The target was a DUF3168 domain-containing protein from Cyclobacteriaceae, possibly a single domain of a longer chain. Its binding site spanned helices, loops and an exposed strand, where many acidic side chains lay among hydrophobic patches. The binder was a nanobody, numbered here sequentially along its chain rather than by an antibody scheme. All structures were modelled, and every effect on binding came from a computed assessment of the interface, not from an experiment.

Target sequence: MSIEEIIYNVLSESEDLKSIFGDNIHPLTSKKQKLPALMYTIFLTDVNHSKNSKSIMDIYTLRLHIFSEDYKEVIDAVDIIKELLDYKELVDDDNNILIDLIRFISYTDEYEEKPELFNRSIDFSIHKVN

Starting nanobody: QVQLQESGGGLVQAGGSLRLSCAASGTTDSLSYAGWYRQAPGKERELVASIYGSGRTAYADSVKGRFTISRDNAKNTVYLQMNSLKPEDTAVYYCAVELLGRTLRLHVRLYWGQGTQVTVSS

Co-folded model of the target and the binder:
């Protein structure tokens, strides 16, 4: 199961996130979206190899982008996302570890000129032992 | 092992009030999502009220203005205040909760109570 599939399942199944975004949770796209929207990108940022050149741990950056016309929704979404993801291990239904650690890194406010659009990006590191 | 203890059901006359409680024990995890569901004989289980980790609430149209969901995070307990009860509210009421701790699950796991009977006589 890919890291992208894992992250999609966690975000899309959260009742708290669904209460704000409904089904509008998906990878970042340049296409115009209904609001509010939660979009994300995942980058491999570090690969830690053993002496035999096989990766033993990968570090990804998960960047979530929150778009809303309502600033209160953005603040609420940030709080929900941090509570959901920060300092977590992730397991499947059989308790096998899929992600060893997710940790909050940072966030930034972004302002769009028109319409009244609030945008915040929030970053997490994801550690996956191979 | 997580256990949910539901209480507060019973027999009440139409127009009366009941308060349901659902307490989670056997865990250090905190409440996130909580919902009250009901199932009348011969009908499918339906969502009645929900409260989210953010504190947001939602209600079925049939109970809006009469029922109030709330919670006490210190006690890991969720409540359903039911006012102006009608015979149509007669059902077994179930709580369902999502718990958040150090371990995040690939698929949401809801914990369900065993149910409490609410009977509203005309």
């Amino acid at each position: 199961m890919s890291i992208e599939e894992i992250i999609y399942n966690v975000l899309s199944e959260s009742e708290d996130l669904k209460s704000i975004f409904g089904d509008n949770i998906h990878p970042l796209t340049s296409k115009k979206q209904k609001l509010p929207a939660l979009m994300y990108t995942i980058f491999l940022t570090d690969v830690n190899h053993s002496k035999n050149s096989k990766s033993i741990m990968d570090i990804y950056t998960l960047r979530l982008h929150i778009f809303s016309e309502d600033y209160k929704e953005v603040i609420d979404a940030v709080d929900i996302i941090k509570e959901l993801l920060d300092y977590k291990e992730l397991v499947d239904d059989d308790n096998n570890i899929l992600i060893d650690l997710i940790r909050f890194i940072s966030y930034t406010d972004e302002y769009e000129e028109k319409p009244e659009l609030f945008n915040r990006s929030i970053d997490f590191s994801i550690h996956k032992v191979n | 092992q997580v256990q949910l203890q539901e209480s507060g059901g019973g027999l009440v006359q139409a127009g009366g009030s009941l308060r349901l409680s659902c307490a989670a024990s056997g865990t250090t995890d905190s409440l996130s999502y909580a919902g009250w569901y009901r199932q009348a004989p011969g009908k499918e289980r339906e969502l009645v009220a929900s409260i989210y980790g953010s504190g947001r609430t939602a209600y079925a149209d049939s109970v809006k203005g009469r029922f109030t969901i709330s919670r006490d995070n210190a006690k890991n307990t969720v409540y359903l205040q039911m006012n102006s009860l009608k015979p149509e509210d007669t059902a077994v009421y179930y709580c369902a909760v999502e718990l958040l701790g150090r371990t995040l699950r690939l698929h949401v796991r809801l914990y369900w109570g065993q149910g409490t009977q609410v009977t509203v006589s005309s």

In the starting model, the binder's CDR1 and CDR2 loops faced the target's helices near Asp16, while CDR3 ran alongside the target strand around Glu89 and Val91.

## Round 1: position 106

With tryptophan in place of Leu106 in CDR3, the design scored below the starting nanobody. Leucine had packed against target Met1, Ile6, Asn9, Asp92 and Leu98 while its backbone paired with Val91. The variant could not be placed reliably, perhaps because the double ring was too bulky for this pocket.

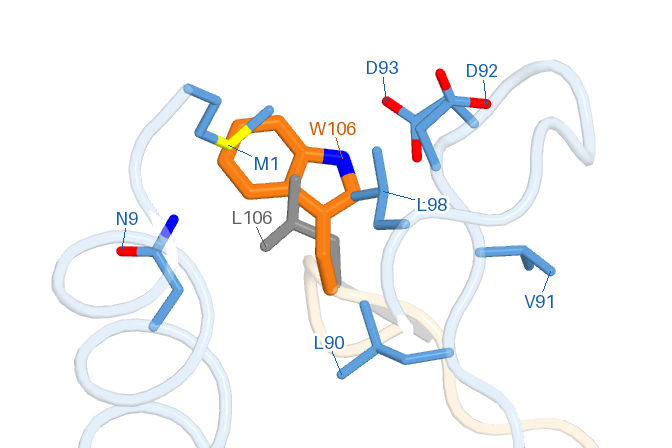
Tryptophan (new side chain, orange) in place of Leu106 (old, gray), with target residues (blue) including Met1, Asn9 and Leu98. Each close-up shows one of several predicted models, with close polar atoms joined by dashes; the text counts only contacts that most of the models share.

## Round 2: position 30

Glycine in place of Ser30 in CDR1 left predicted binding essentially unchanged. Serine had only grazed target Glu83, and glycine made no steady contact, suggesting a peripheral position. Binder Ser32 lost its hydrogen bond to target Asp16 without evident cost. The swap was not kept.

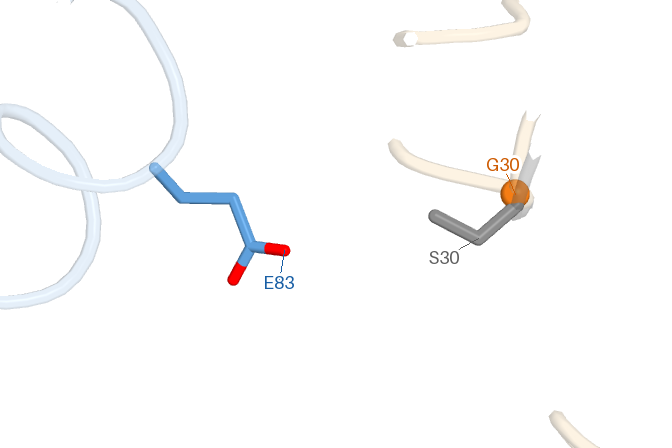
Glycine in place of Ser30, with target Glu83.

## Round 3: positions 100 and 106

Proline in place of Leu100, together with histidine in place of Leu106, scored far below the running best. Binder Leu100 had rested on target Glu83 and Leu84, and Leu106 had occupied the largely hydrophobic pocket. No dependable binding arrangement emerged. Proline restricts the backbone and histidine is more polar than leucine, so either could have been responsible.

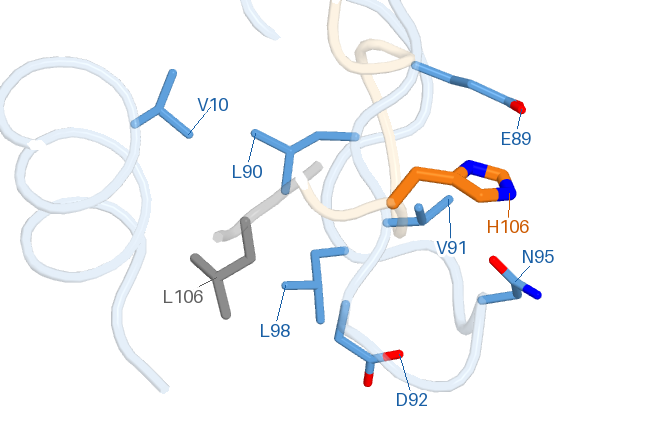
Histidine in place of Leu106, overlaid on the earlier design's pose near target Val91, Asp92 and Leu98.

## Round 4: position 53

Valine in place of Gly53 in CDR2 was predicted to bind more tightly, and this design became the running best. Glycine had offered only a backbone hydrogen bond to target Asp16. Valine kept it and added packing against Asp16 and Ile80, probably by filling vacant space with a compact hydrophobic group. Binder Leu104 also gained contact with target Leu84.

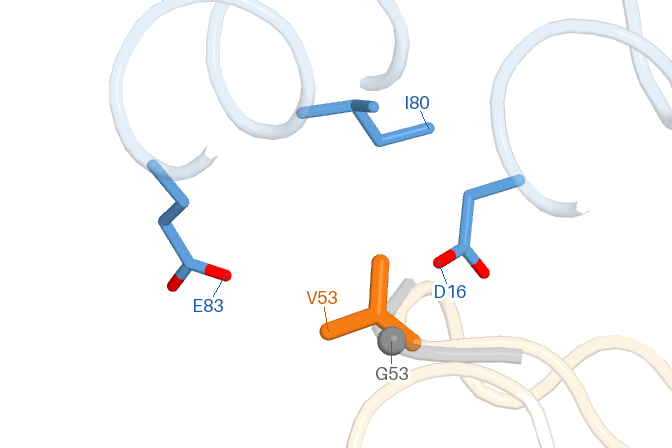
Valine in place of Gly53, with target Asp16, Ile80 and Glu83.

## Round 5: positions 33 and 101

Aspartate in place of both Tyr33 in CDR1 and Gly101 in CDR3 gave a design predicted to bind far more weakly. The tyrosine had lain against target Glu15, and the glycine backbone had hydrogen-bonded to target Lys88. The variant's position was uncertain. Added negative charge plausibly suited this acidic surface poorly, but the swaps' effects could not be separated.

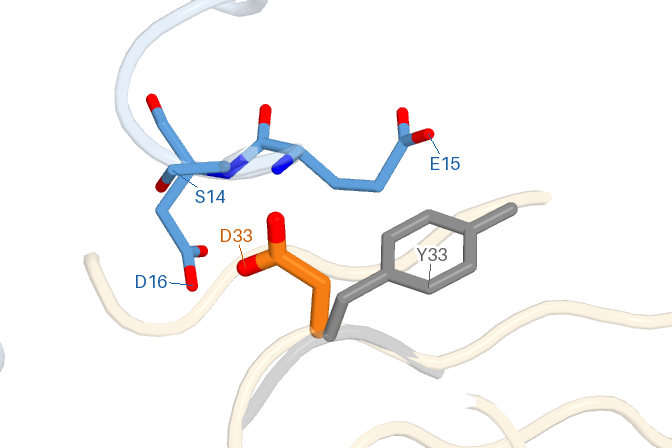
Aspartate in place of Tyr33, overlaid on the earlier design's pose beside target Ser14, Glu15 and Asp16.

## Round 6: position 106

Tyrosine in place of Leu106 scored about level with the running best and was not adopted. It retained the pairing with target Val91 and most of the packing, losing Asp92 but adding a backbone hydrogen bond to Asn9. The pocket apparently accommodated a single aromatic ring without rewarding it.

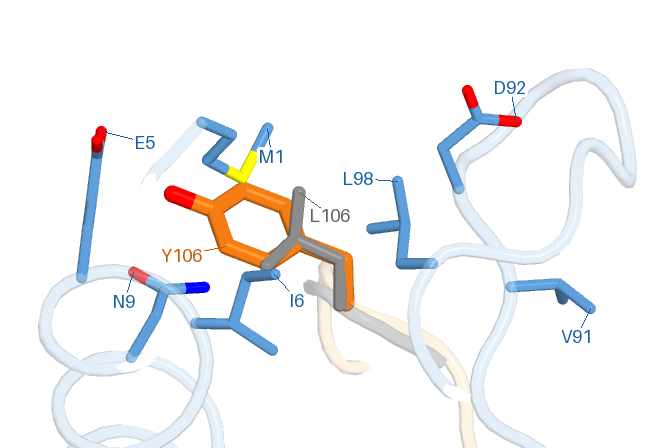
Tyrosine in place of Leu106, with target Met1, Ile6, Asn9 and Leu98.

## Round 7: positions 103 and 105

A design with asparagine in place of Thr103 and isoleucine in place of Arg105 scored far below the running best. Both original CDR3 residues had packed on target Val91, with threonine hydrogen-bonding to Glu89 and arginine to Asn95. The variant had no reliable placement. Disturbing these links along the strand may explain the drop, though neither swap was tested alone.

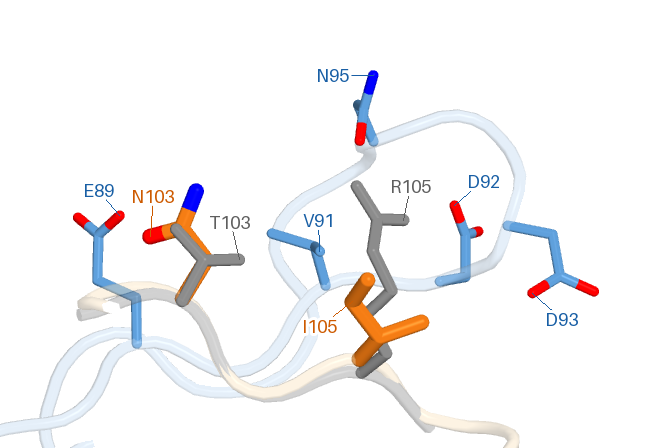
Asparagine in place of Thr103 and isoleucine in place of Arg105, with target Glu89, Val91 and Asn95.

## Round 8: position 106

Isoleucine in place of Leu106 made no appreciable difference to predicted binding. It touched the same target residues and preserved the backbone pairing with Val91, as suited a side chain of equal size and similar hydrophobicity. Leucine stayed.

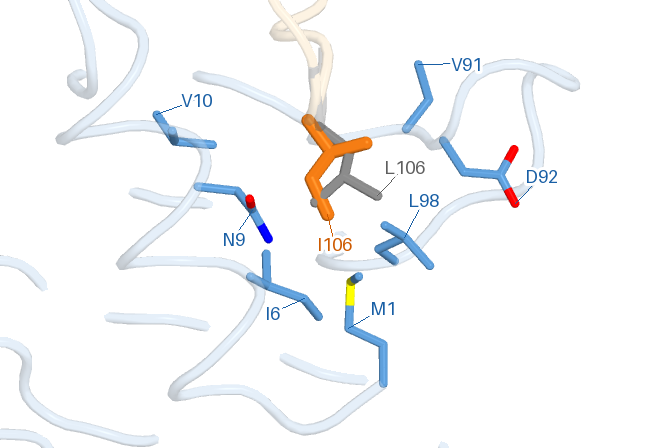
Isoleucine in place of Leu106, with target Met1, Ile6, Val91 and Leu98.

## Round 9: position 109

With asparagine in place of Arg109 in CDR3, the design scored much the same and was set aside. Arginine had only brushed target Asp93, and asparagine found no lasting partner. A positive charge at this margin seemed to contribute little.

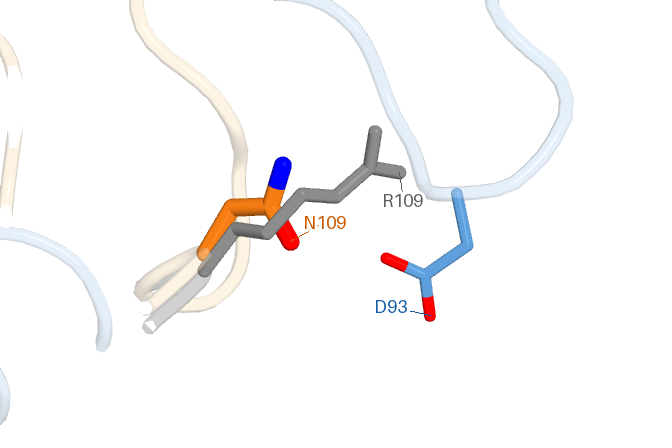
Asparagine in place of Arg109, with target Asp93.

## Round 10: position 33

Tryptophan in place of Tyr33 was predicted to bind more weakly than the running best. The larger ring still packed on target Glu15, and binder Arg56 gained a hydrogen bond to target Ser19. These contacts did not explain the decline.

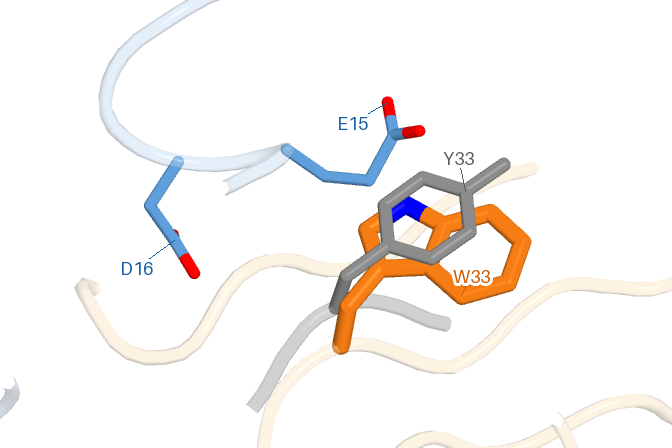
Tryptophan in place of Tyr33, with target Glu15 and Asp16.

## Round 11: position 101

Histidine in place of Gly101 scored far below the running best. Glycine had bonded to target Lys88 through its backbone, whereas the variant could not be positioned with confidence. The loop may have needed glycine's small size or backbone freedom, an inference also consistent with the aspartate-containing design of round 5.

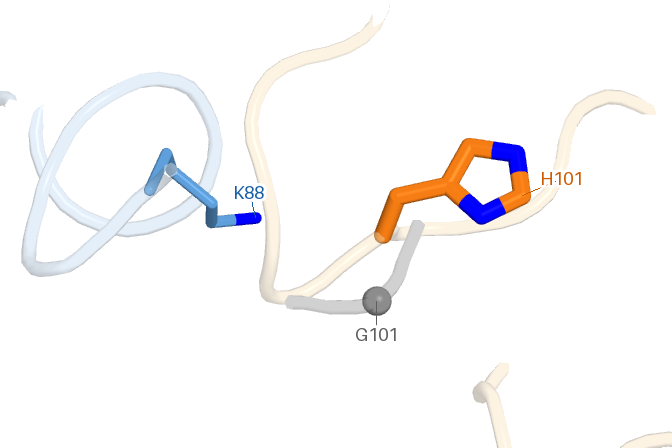
Histidine in place of Gly101, overlaid on the earlier design's pose beside target Lys88.

## Round 12: positions 52 and 54

Leucine in place of Tyr52 and valine in place of Ser54, both in CDR2, were together predicted to bind far more tightly, giving a new running best. Leucine kept tyrosine's contacts with target Asp16 and Ser19 and exchanged Glu15 for Ile20. Serine had been touching target Asp76, whereas valine also reached Asp79 and Ile80.

Binder Val53 gained packing on target Glu83 and binder Arg56 on Ile20, while a backbone hydrogen bond from binder Tyr33 to Asp16 replaced that from Ser32. CDR3 lost contacts with target Leu84 and Asn9. Better coverage of the target's Ile20 and Ile80 probably drove the gain, but neither swap could be credited individually.

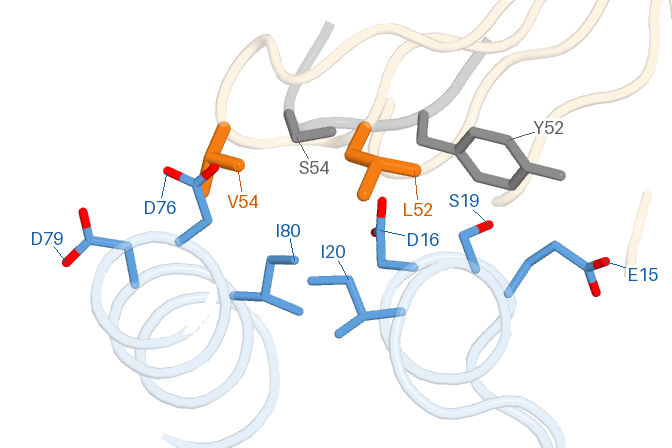
Leucine in place of Tyr52 and valine in place of Ser54, with target Asp16, Ile20, Asp76 and Ile80.

## Round 13: position 56

With tyrosine in place of Arg56 in CDR2, the design scored below the running best. Arginine had packed on target Ile20 and formed salt bridges with Glu73 and Asp76. Tyrosine scarcely reached Asp76, and binder Leu52 also lost Ile20. The acidic patch appeared to favor a long, positively charged side chain.

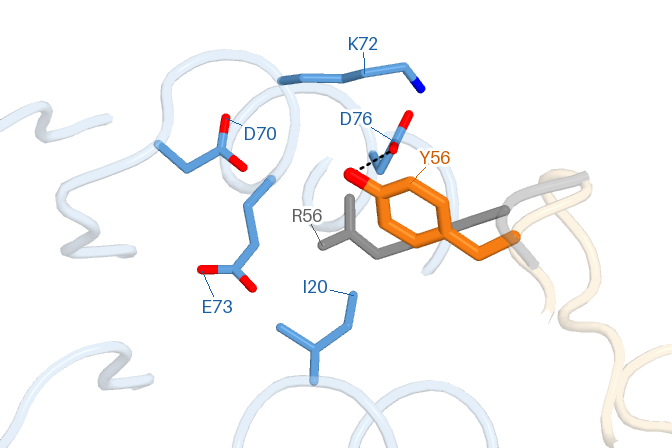
Tyrosine in place of Arg56, with target Ile20, Glu73 and Asp76.

## Round 14: positions 102 and 104

Glutamate in place of Arg102, combined with tyrosine in place of Leu104, was predicted to bind far more weakly. In CDR3, arginine had packed on target Tyr87 and Lys88, leucine on Val10 and Leu90, and both had paired with the strand's backbone. No trustworthy complex resulted. Charge reversal near target Glu89, crowding by the ring, or both could have been the cause.

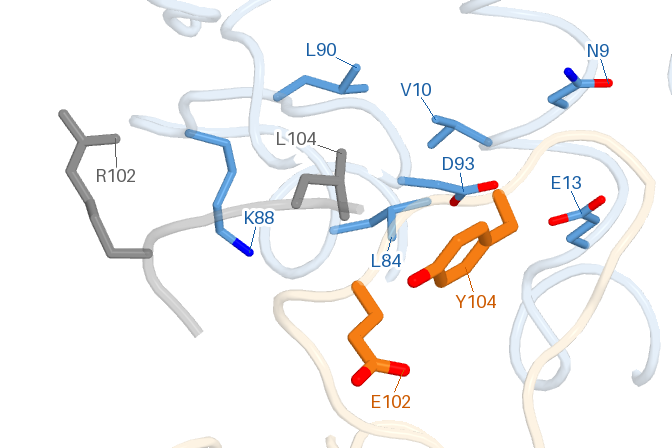
Glutamate in place of Arg102 and tyrosine in place of Leu104, overlaid on the earlier design's pose near target Val10, Lys88 and Leu90.

## Round 15: position 32

Arginine in place of Ser32 in CDR1 scored below the running best. Serine had by then only skimmed target Asp16. Arginine packed on target Glu83 but brought its charge close to Lys88, suggesting repulsion. The backbone hydrogen bonds from binder Gly101 to Lys88 and from binder Tyr33 to Asp16 also disappeared.

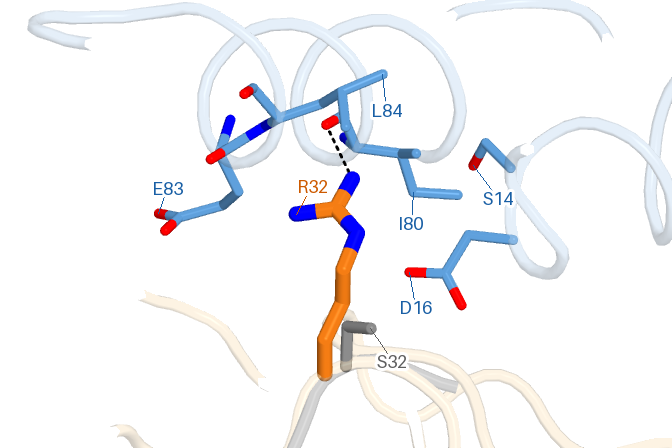
Arginine in place of Ser32, with target Asp16, Ile80, Glu83 and Leu84.

## Round 16: position 98

Glutamine in place of the binder's Glu98 in CDR3 scored above the running best and was kept. Glutamate had packed on target Glu15 and hydrogen-bonded to its backbone, but sat near the like charges of Glu15 and Asp16. Glutamine preserved those contacts and added a bond to the backbone of target Glu13. Its neutral amide probably relieved repulsion while serving as a better hydrogen-bond donor.

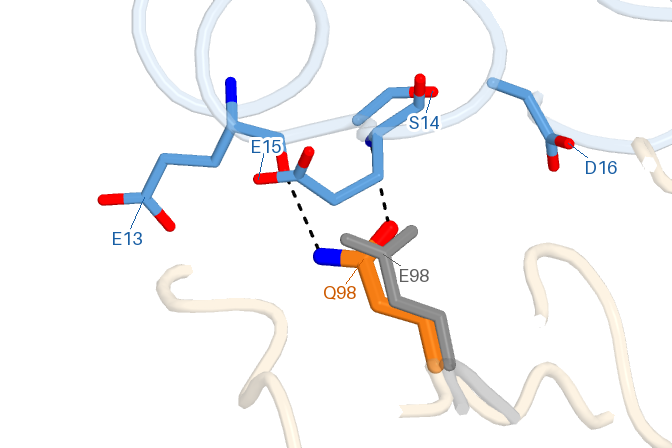
Glutamine in place of Glu98, with target Glu13, Glu15 and Asp16.

## The resulting design

The best design overall carried Leu52, Val53, Val54 and Gln98. It scored far above the starting nanobody, and its interface was modelled with confidence.

Final nanobody: QVQLQESGGGLVQAGGSLRLSCAASGTTDSLSYAGWYRQAPGKERELVASILVVGRTAYADSVKGRFTISRDNAKNTVYLQMNSLKPEDTAVYYCAVQLLGRTLRLHVRLYWGQGTQVTVSS

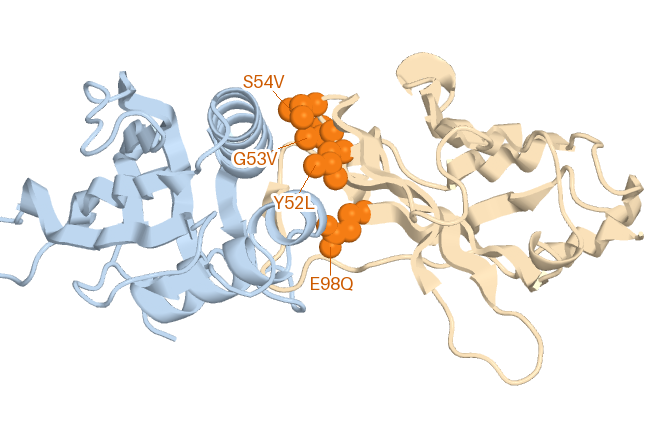
The whole final complex, with the target pale blue, the binder pale orange and side chains differing from the start as orange spheres.

Against the target's helices, the predictions favored aliphatic side chains at binder positions 52 to 54, covering target Ile20 and Ile80, and arginine at 56, facing Glu73 and Asp76. Beside target Glu15, they favored neutral glutamine at binder position 98 and tyrosine over tryptophan at 33.

Along the target's strand, they favored preserving CDR3's backbone pairing, with glycine at binder position 101 and a medium-sized, largely hydrophobic residue at 106, where leucine, isoleucine and tyrosine scored alike. Keeping binder Leu100 and Arg102 through Arg105 was also favored, although these were tested only in paired swaps. The predictions argued against negative charge beside the target's acidic residues, arginine at binder position 32 near target Lys88, histidine at 101 and tryptophan at 106.